# Antibody Fv substitutions at the surface of a lipoyl-binding domain

A lysine at the tip of a hairpin, the usual attachment point for lipoic acid in lipoyl domains, marked one end of the site studied here. The target was a lipoyl-binding domain-containing protein from Alphaproteobacteria, possibly one domain of it, and the binder was an antibody Fv.

Target sequence: MPIEIIMPKVDMDMDSGKLIAWHVGEGGKVEKGAPLFDIETDKAAMEIEAEADGHVHHRVAEGTVVPIGQPVAWLYAEGEAVGPPPTAAPAGSAGRGPV

Starting Fv: VH: EVQLVESGGGLVQPGGSLRLSCAASGFTFSNYNMHWVRQAPGKGLEWVARIYIFYRKTRYADSVKGRFTISADTSKNTAYLQMNSLRAEDTAVYYCAREDYSFDSRRRSLAYWGQGTLVTVSS VL: DIQMTQSPSSLSASVGDRVTITCRASQDIFRLGKNRLAWYQQKPGKAPKLLIYWASTLQSGVPSRFSGSGSGTDFTLTISSLQPEDFATYYCQQYLRLPWTFGQGTKVEIK

All structures and effects on binding were computed from a model's assessment of the interface, and none was measured. Residues were numbered sequentially along each chain shown, not by an antibody scheme. Each mutant was made from and compared with the parent sequence, meaning the best design at that point.

## CDR-H2 and the target hairpin

Heavy-chain p.Tyr55Ser was computed to be strongly unfavorable. Tyr55 had rested against target Val10, Asp11, Ala44, Ala45 and Met46, and had hydrogen-bonded to target Thr41 and the Ala44 backbone. With serine, the Fv could not be placed reliably, probably because so small a side chain left this largely nonpolar patch uncovered.

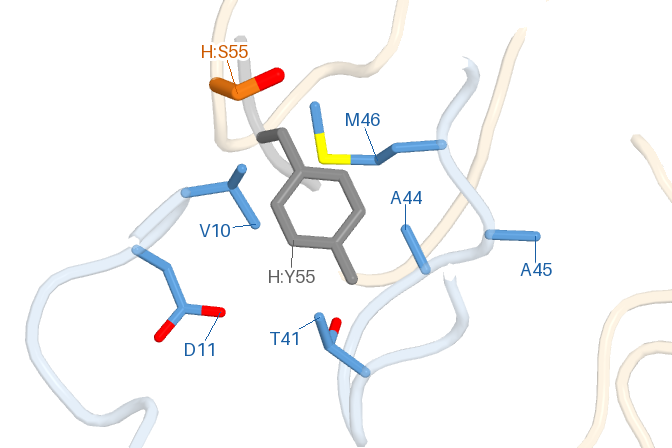
Heavy-chain p.Tyr55Ser, with the old side chain gray, the new one orange, and target residues including Val10, Thr41 and Met46 blue. Dashes in these pictures mark polar contacts in a single prediction; the text goes by what most predictions agree on, which may be fewer bonds.

Heavy-chain p.Tyr52Phe with p.Tyr55Thr made predicted binding much weaker. Tyr52 had touched target Met46 and Glu47 and hydrogen-bonded to the Glu47 backbone. The mutant lacked both the hydroxyl at 52 and the ring at 55 and gave no dependable complex, so the two losses could not be separated.

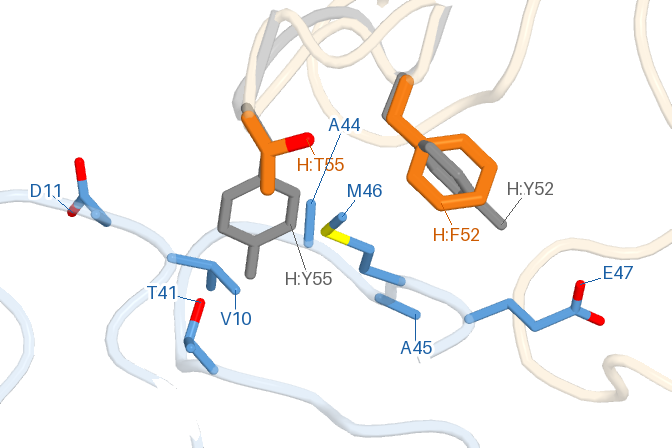
Heavy-chain p.Tyr52Phe and p.Tyr55Thr, overlaid on the parent pose near target Thr41, Met46 and Glu47.

## CDR-H3 and CDR-L1 beside target residues 20 to 24

Heavy-chain p.Arg106Trp, in CDR-H3, was predicted to be very harmful. Arg106 had lain against target Ile20 and Ala21, and the mutant's placement was uncertain. A rigid indole may have fitted poorly where a flexible, charged chain had been, but these modest contacts did not explain the size of the loss.

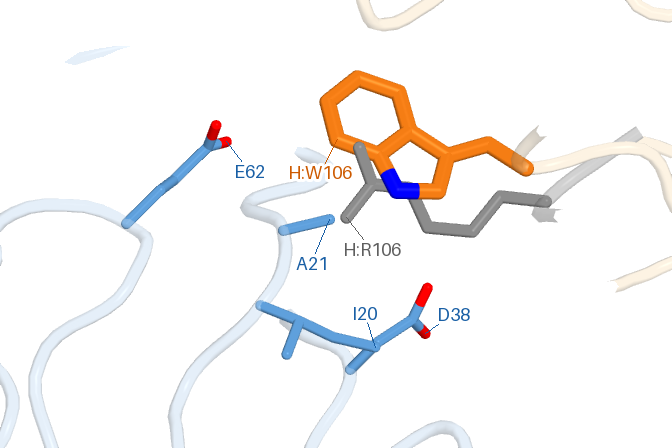
Heavy-chain p.Arg106Trp, overlaid on the parent pose near target Ile20, Ala21, Asp38 and Glu62.

Light-chain p.Leu32Pro, in CDR-L1, outperformed the parent sequence in silico and was carried forward. Leucine had touched target His23, whereas proline also reached Val24, perhaps by constraining the loop. Elsewhere, heavy-chain Phe54 gained contact with target Ala44, and light-chain Arg97 lost its salt bridge to target Glu31.

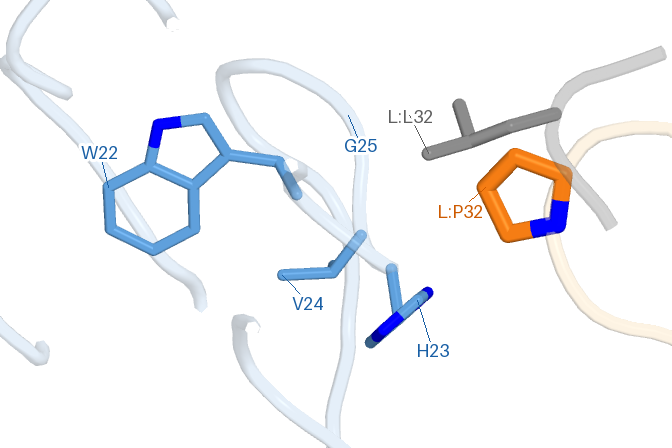
Light-chain p.Leu32Pro beside target Trp22, His23, Val24 and Gly25.

## The hairpin and its acidic neighbors

Heavy-chain p.Tyr101Phe, in CDR-H3, was predicted to be harmless but offered no gain and was not kept. Phenylalanine still covered target Asp38, Ala45 and Met46 and touched Glu47, while giving up hydrogen bonds to Asp38 and the backbone of Met46 and Glu47. The ring therefore seemed to matter more than the hydroxyl.

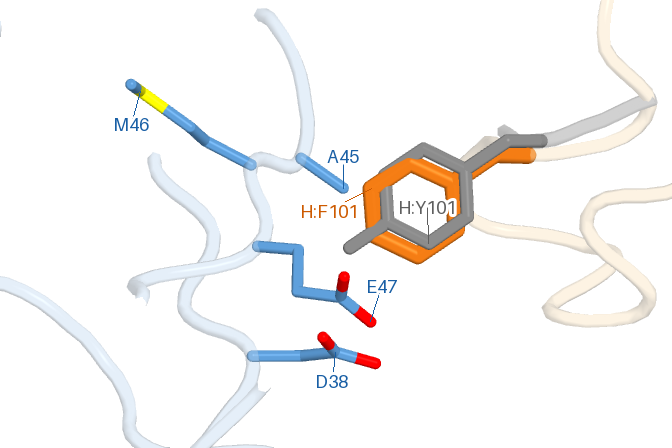
Heavy-chain p.Tyr101Phe beside target Asp38, Ala45, Met46 and Glu47.

The heavy-chain p.Arg108Ile mutant was predicted to bind far more weakly. In the parent sequence, this CDR-H3 arginine formed salt bridges with target Asp38 and Glu47. Isoleucine offered those carboxylates no countercharge, a likely reason that no convincing complex emerged.

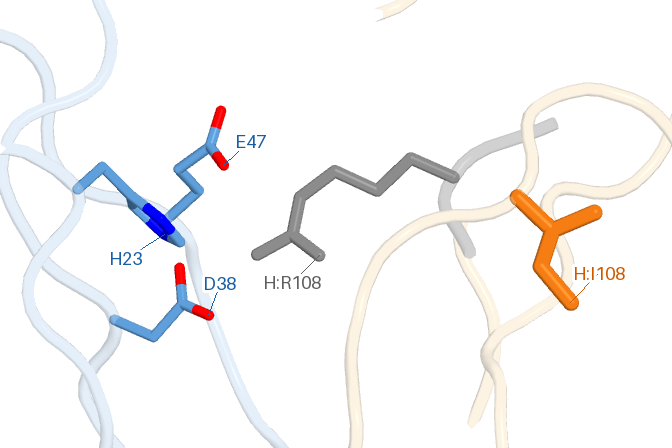
Heavy-chain p.Arg108Ile, overlaid on the parent pose near target His23, Asp38 and Glu47.

Heavy-chain p.Tyr101Trp with light-chain p.Leu98Phe underperformed severely in silico. Tyr101 had sat against the target strands bearing Asp38 and Met46, while Leu98, in CDR-L3, had only grazed target Glu49. Either enlargement could have crowded the interface, but the mutant's model was too uncertain to tell.

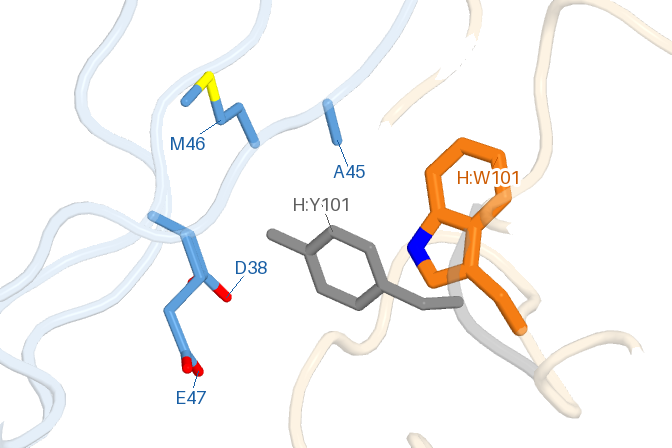
Heavy-chain p.Tyr101Trp, overlaid on the parent pose near target Asp38, Ala45, Met46 and Glu47.

Heavy-chain p.Tyr101Val was computed to be highly unfavorable, and no binding mode was resolved. Because phenylalanine had been tolerated, the missing hydroxyl was an unlikely cause. More plausibly, the short, branched valine could not span target Asp38, Ala45 and Met46 as a flat ring did.

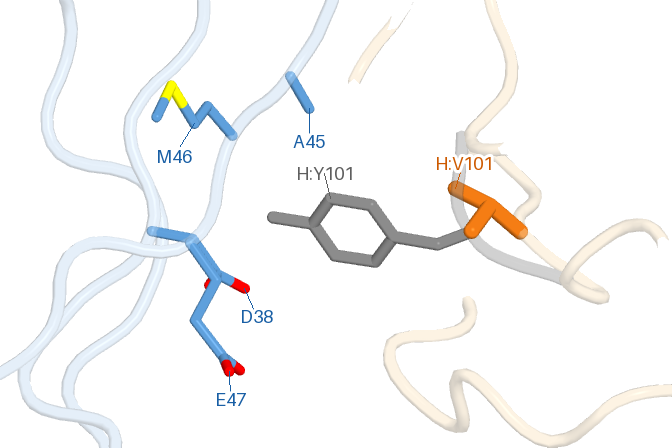
Heavy-chain p.Tyr101Val, overlaid on the parent pose near target Asp38, Ala45 and Met46.

With heavy-chain p.Phe54Glu, in CDR-H2, predicted binding was far weaker. Phe54 had leaned on target Asp11, Lys43 (the hairpin lysine) and Ala44. Glutamate might have paired with the lysine, yet the Fv found no clear position, suggesting repulsion from Asp11, lost ring packing, or both.

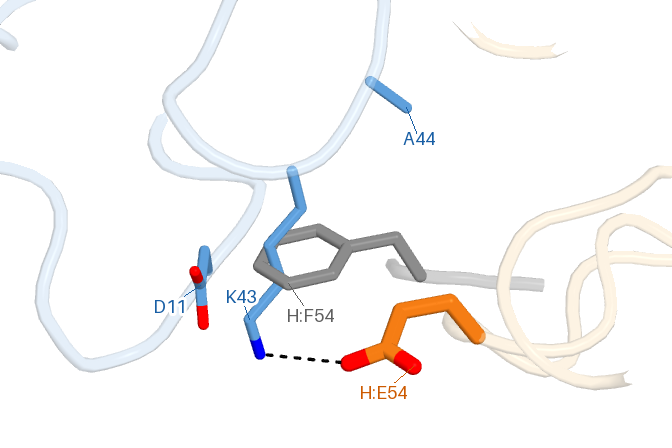
Heavy-chain p.Phe54Glu beside target Asp11, Lys43 and Ala44.

Heavy-chain p.Arg108Pro was predicted to be severely harmful, leaving the complex ill defined. Like isoleucine, proline could not form the salt bridges to target Asp38 and Glu47, and it may also have distorted CDR-H3.

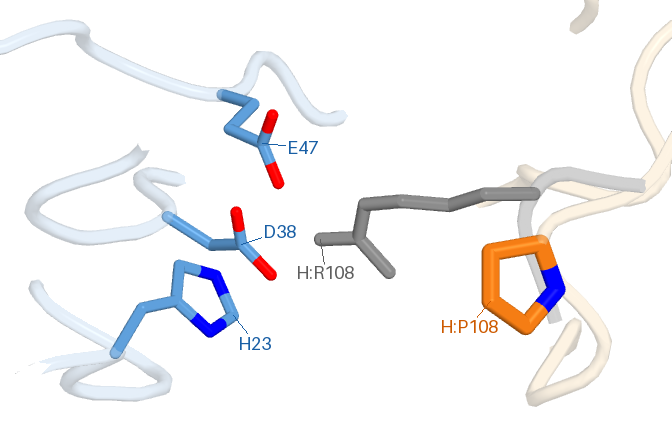
Heavy-chain p.Arg108Pro, overlaid on the parent pose near target Asp38 and Glu47.

Heavy-chain p.Tyr55Ala with p.Arg108Leu greatly underperformed in silico and yielded no trustworthy arrangement. The pair removed both the ring over target Val10 and Met46 and the charge facing target Asp38 and Glu47. Earlier single mutants suggested that either loss could have sufficed.

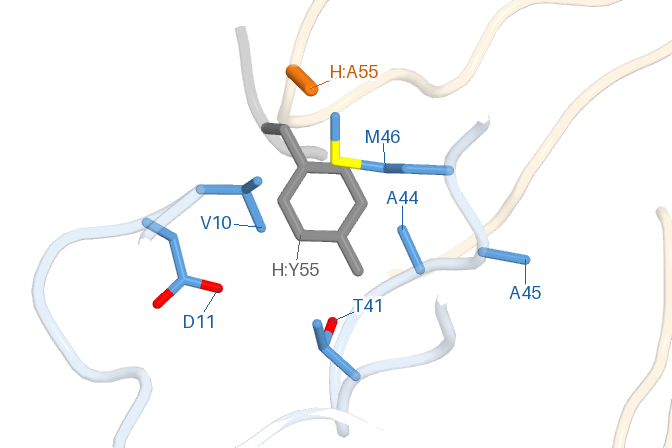
Heavy-chain p.Tyr55Ala beside target Val10, Thr41, Ala44 and Met46.

Heavy-chain p.Ser30Met and p.Arg108Asn, together with light-chain p.Arg36Glu, were computed to be strongly unfavorable. Ser30, in CDR-H1, had scarcely reached target Ala44. Arg36, in CDR-L1, had hydrogen-bonded to target His23, touched Pro35 and shared Glu47 with heavy-chain Arg108. Removing both arginines and adding an acid probably spoiled the charge match, although the docking was unresolved and no substitution was tested alone.

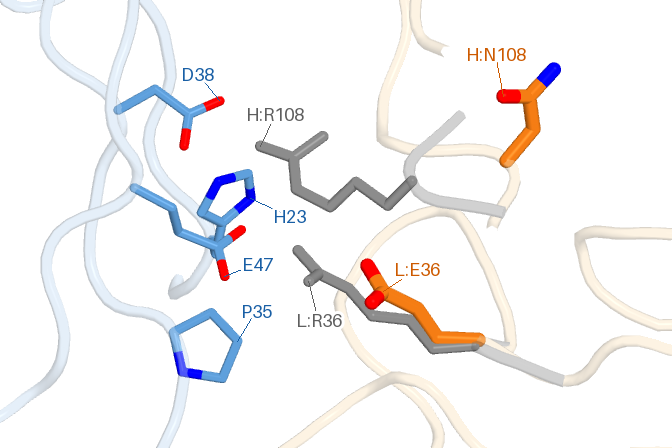
Light-chain p.Arg36Glu and heavy-chain p.Arg108Asn, overlaid on the parent pose near target His23, Pro35, Asp38 and Glu47.

The mutant combining heavy-chain p.Tyr55Phe and p.Phe103Arg was predicted to bind more tightly and became the parent sequence. Phe55 lost the tyrosine's hydrogen bonds but covered target Val10, Thr41, Ala44, Ala45 and Met46. In CDR-H3, Arg103 preserved the former ring's contacts with target Glu40, Lys43 and Ala44, adding a salt bridge to Glu40 and a hydrogen bond to the Asp42 backbone. Light-chain Arg97 also regained its bridge to target Glu31. A cation plausibly suited this acidic turn, but the gain belonged to the pair.

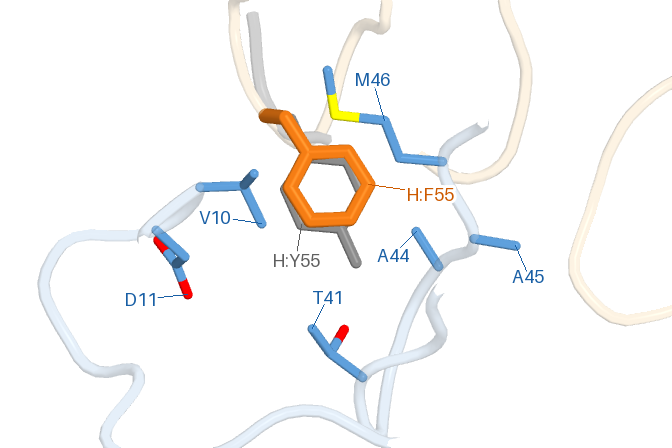
Heavy-chain p.Tyr55Phe beside target Val10, Thr41, Ala44, Ala45 and Met46.

## The light-chain edge and CDR-H2

Light-chain p.Leu96Tyr, in CDR-L3, was predicted to be helpful and was retained. Leucine had met only target Pro35, whereas tyrosine extended across Ala34 and Glu31 as well and hydrogen-bonded to Glu31. Light-chain Arg31 also gained contact with target His23 and a salt bridge to Glu31. A longer side chain with a polar tip appeared to suit this nonpolar patch ending in an acid.

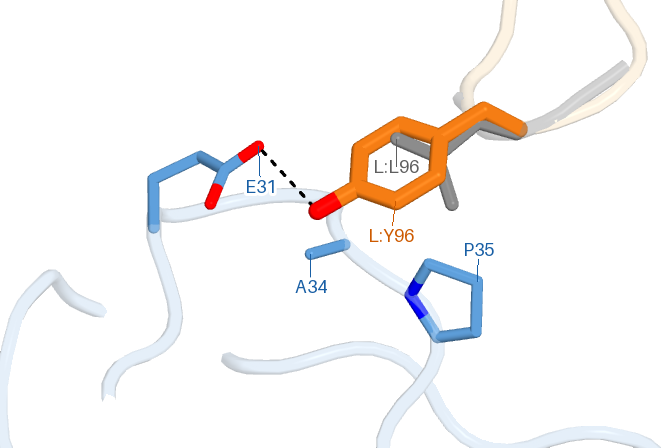
Light-chain p.Leu96Tyr beside target Glu31, Ala34 and Pro35.

Heavy-chain p.Phe54His and p.Asp104Tyr with light-chain p.Pro32Tyr made predicted binding stronger, and all were carried forward. His54 stayed against target Lys43 and Ala44 and added a hydrogen bond to Asp11. Tyr32 widened proline's footprint on target His23 and Val24 to include Trp22 and Gly25. Position 104, in CDR-H3, had no persistent target contact before or after, so contacts could not explain any contribution from it. The individual effects remained unknown.

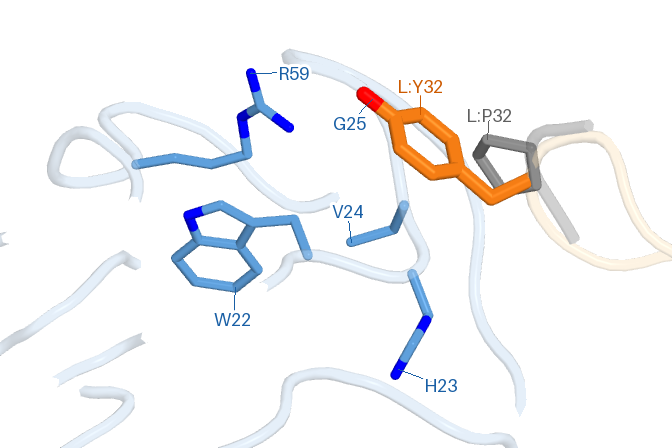
Light-chain p.Pro32Tyr beside target Trp22, His23, Val24, Gly25 and Arg59.

Heavy-chain p.Phe55Ser was computed to be very unfavorable and was not adopted. Phe55 had by then contacted target Val10, Asp11, Thr41, Ala44, Ala45 and Met46, of which serine kept only Met46. Heavy-chain Arg108 also lost packing against target Glu47, light-chain Arg31 its bridge to target Glu31, and light-chain Tyr32 its contact with target Gly25. The ring thus seemed to help seat the whole Fv.

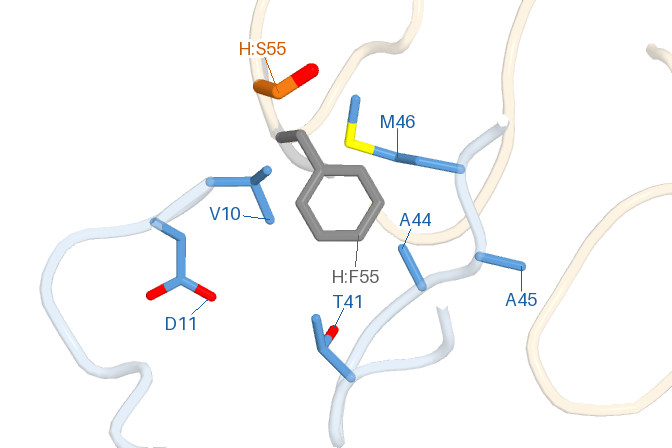
Heavy-chain p.Phe55Ser beside target Val10, Asp11, Thr41 and Met46.

## The whole interface

The best design was the last parent sequence, which was predicted to bind far more tightly than the starting Fv and had a confidently modelled interface. It carried heavy-chain p.Phe54His, p.Tyr55Phe, p.Phe103Arg and p.Asp104Tyr, and light-chain p.Leu32Tyr and p.Leu96Tyr.

Final Fv: VH: EVQLVESGGGLVQPGGSLRLSCAASGFTFSNYNMHWVRQAPGKGLEWVARIYIHFRKTRYADSVKGRFTISADTSKNTAYLQMNSLRAEDTAVYYCAREDYSRYSRRRSLAYWGQGTLVTVSS VL: DIQMTQSPSSLSASVGDRVTITCRASQDIFRYGKNRLAWYQQKPGKAPKLLIYWASTLQSGVPSRFSGSGSGTDFTLTISSLQPEDFATYYCQQYYRLPWTFGQGTKVEIK

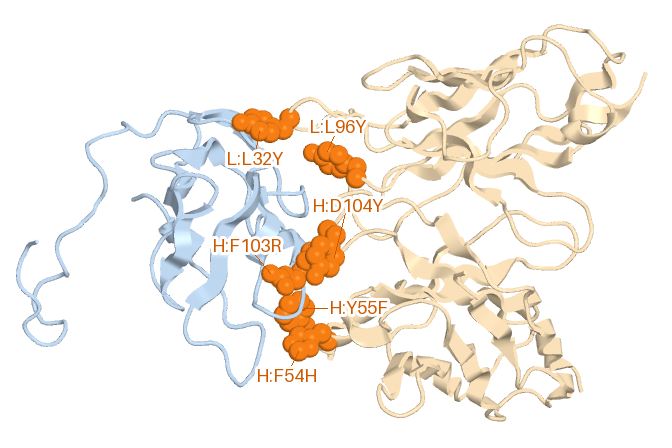
The final complex, with the target pale blue, the Fv pale orange and side chains differing from the start as orange spheres.

The predictions favored six-membered aromatic rings at heavy-chain 55 and 101, over target Ala45 and Met46, where neither hydroxyl appeared essential. Around them, they favored arginines facing acids: heavy-chain 108 and light-chain 36 at target Glu47, and heavy-chain 103 at target Glu40, although only 108 was varied alone. At the edges, they favored tyrosine at light-chain 96, reaching target Glu31. On evidence from a combined mutant, they also favored a hydrogen-bonding ring at heavy-chain 54 and a broad ring at light-chain 32. They argued against small side chains at heavy-chain 55 or 101, glutamate at heavy-chain 54, tryptophan at heavy-chain 106, and loss of the positive charge facing target Glu47.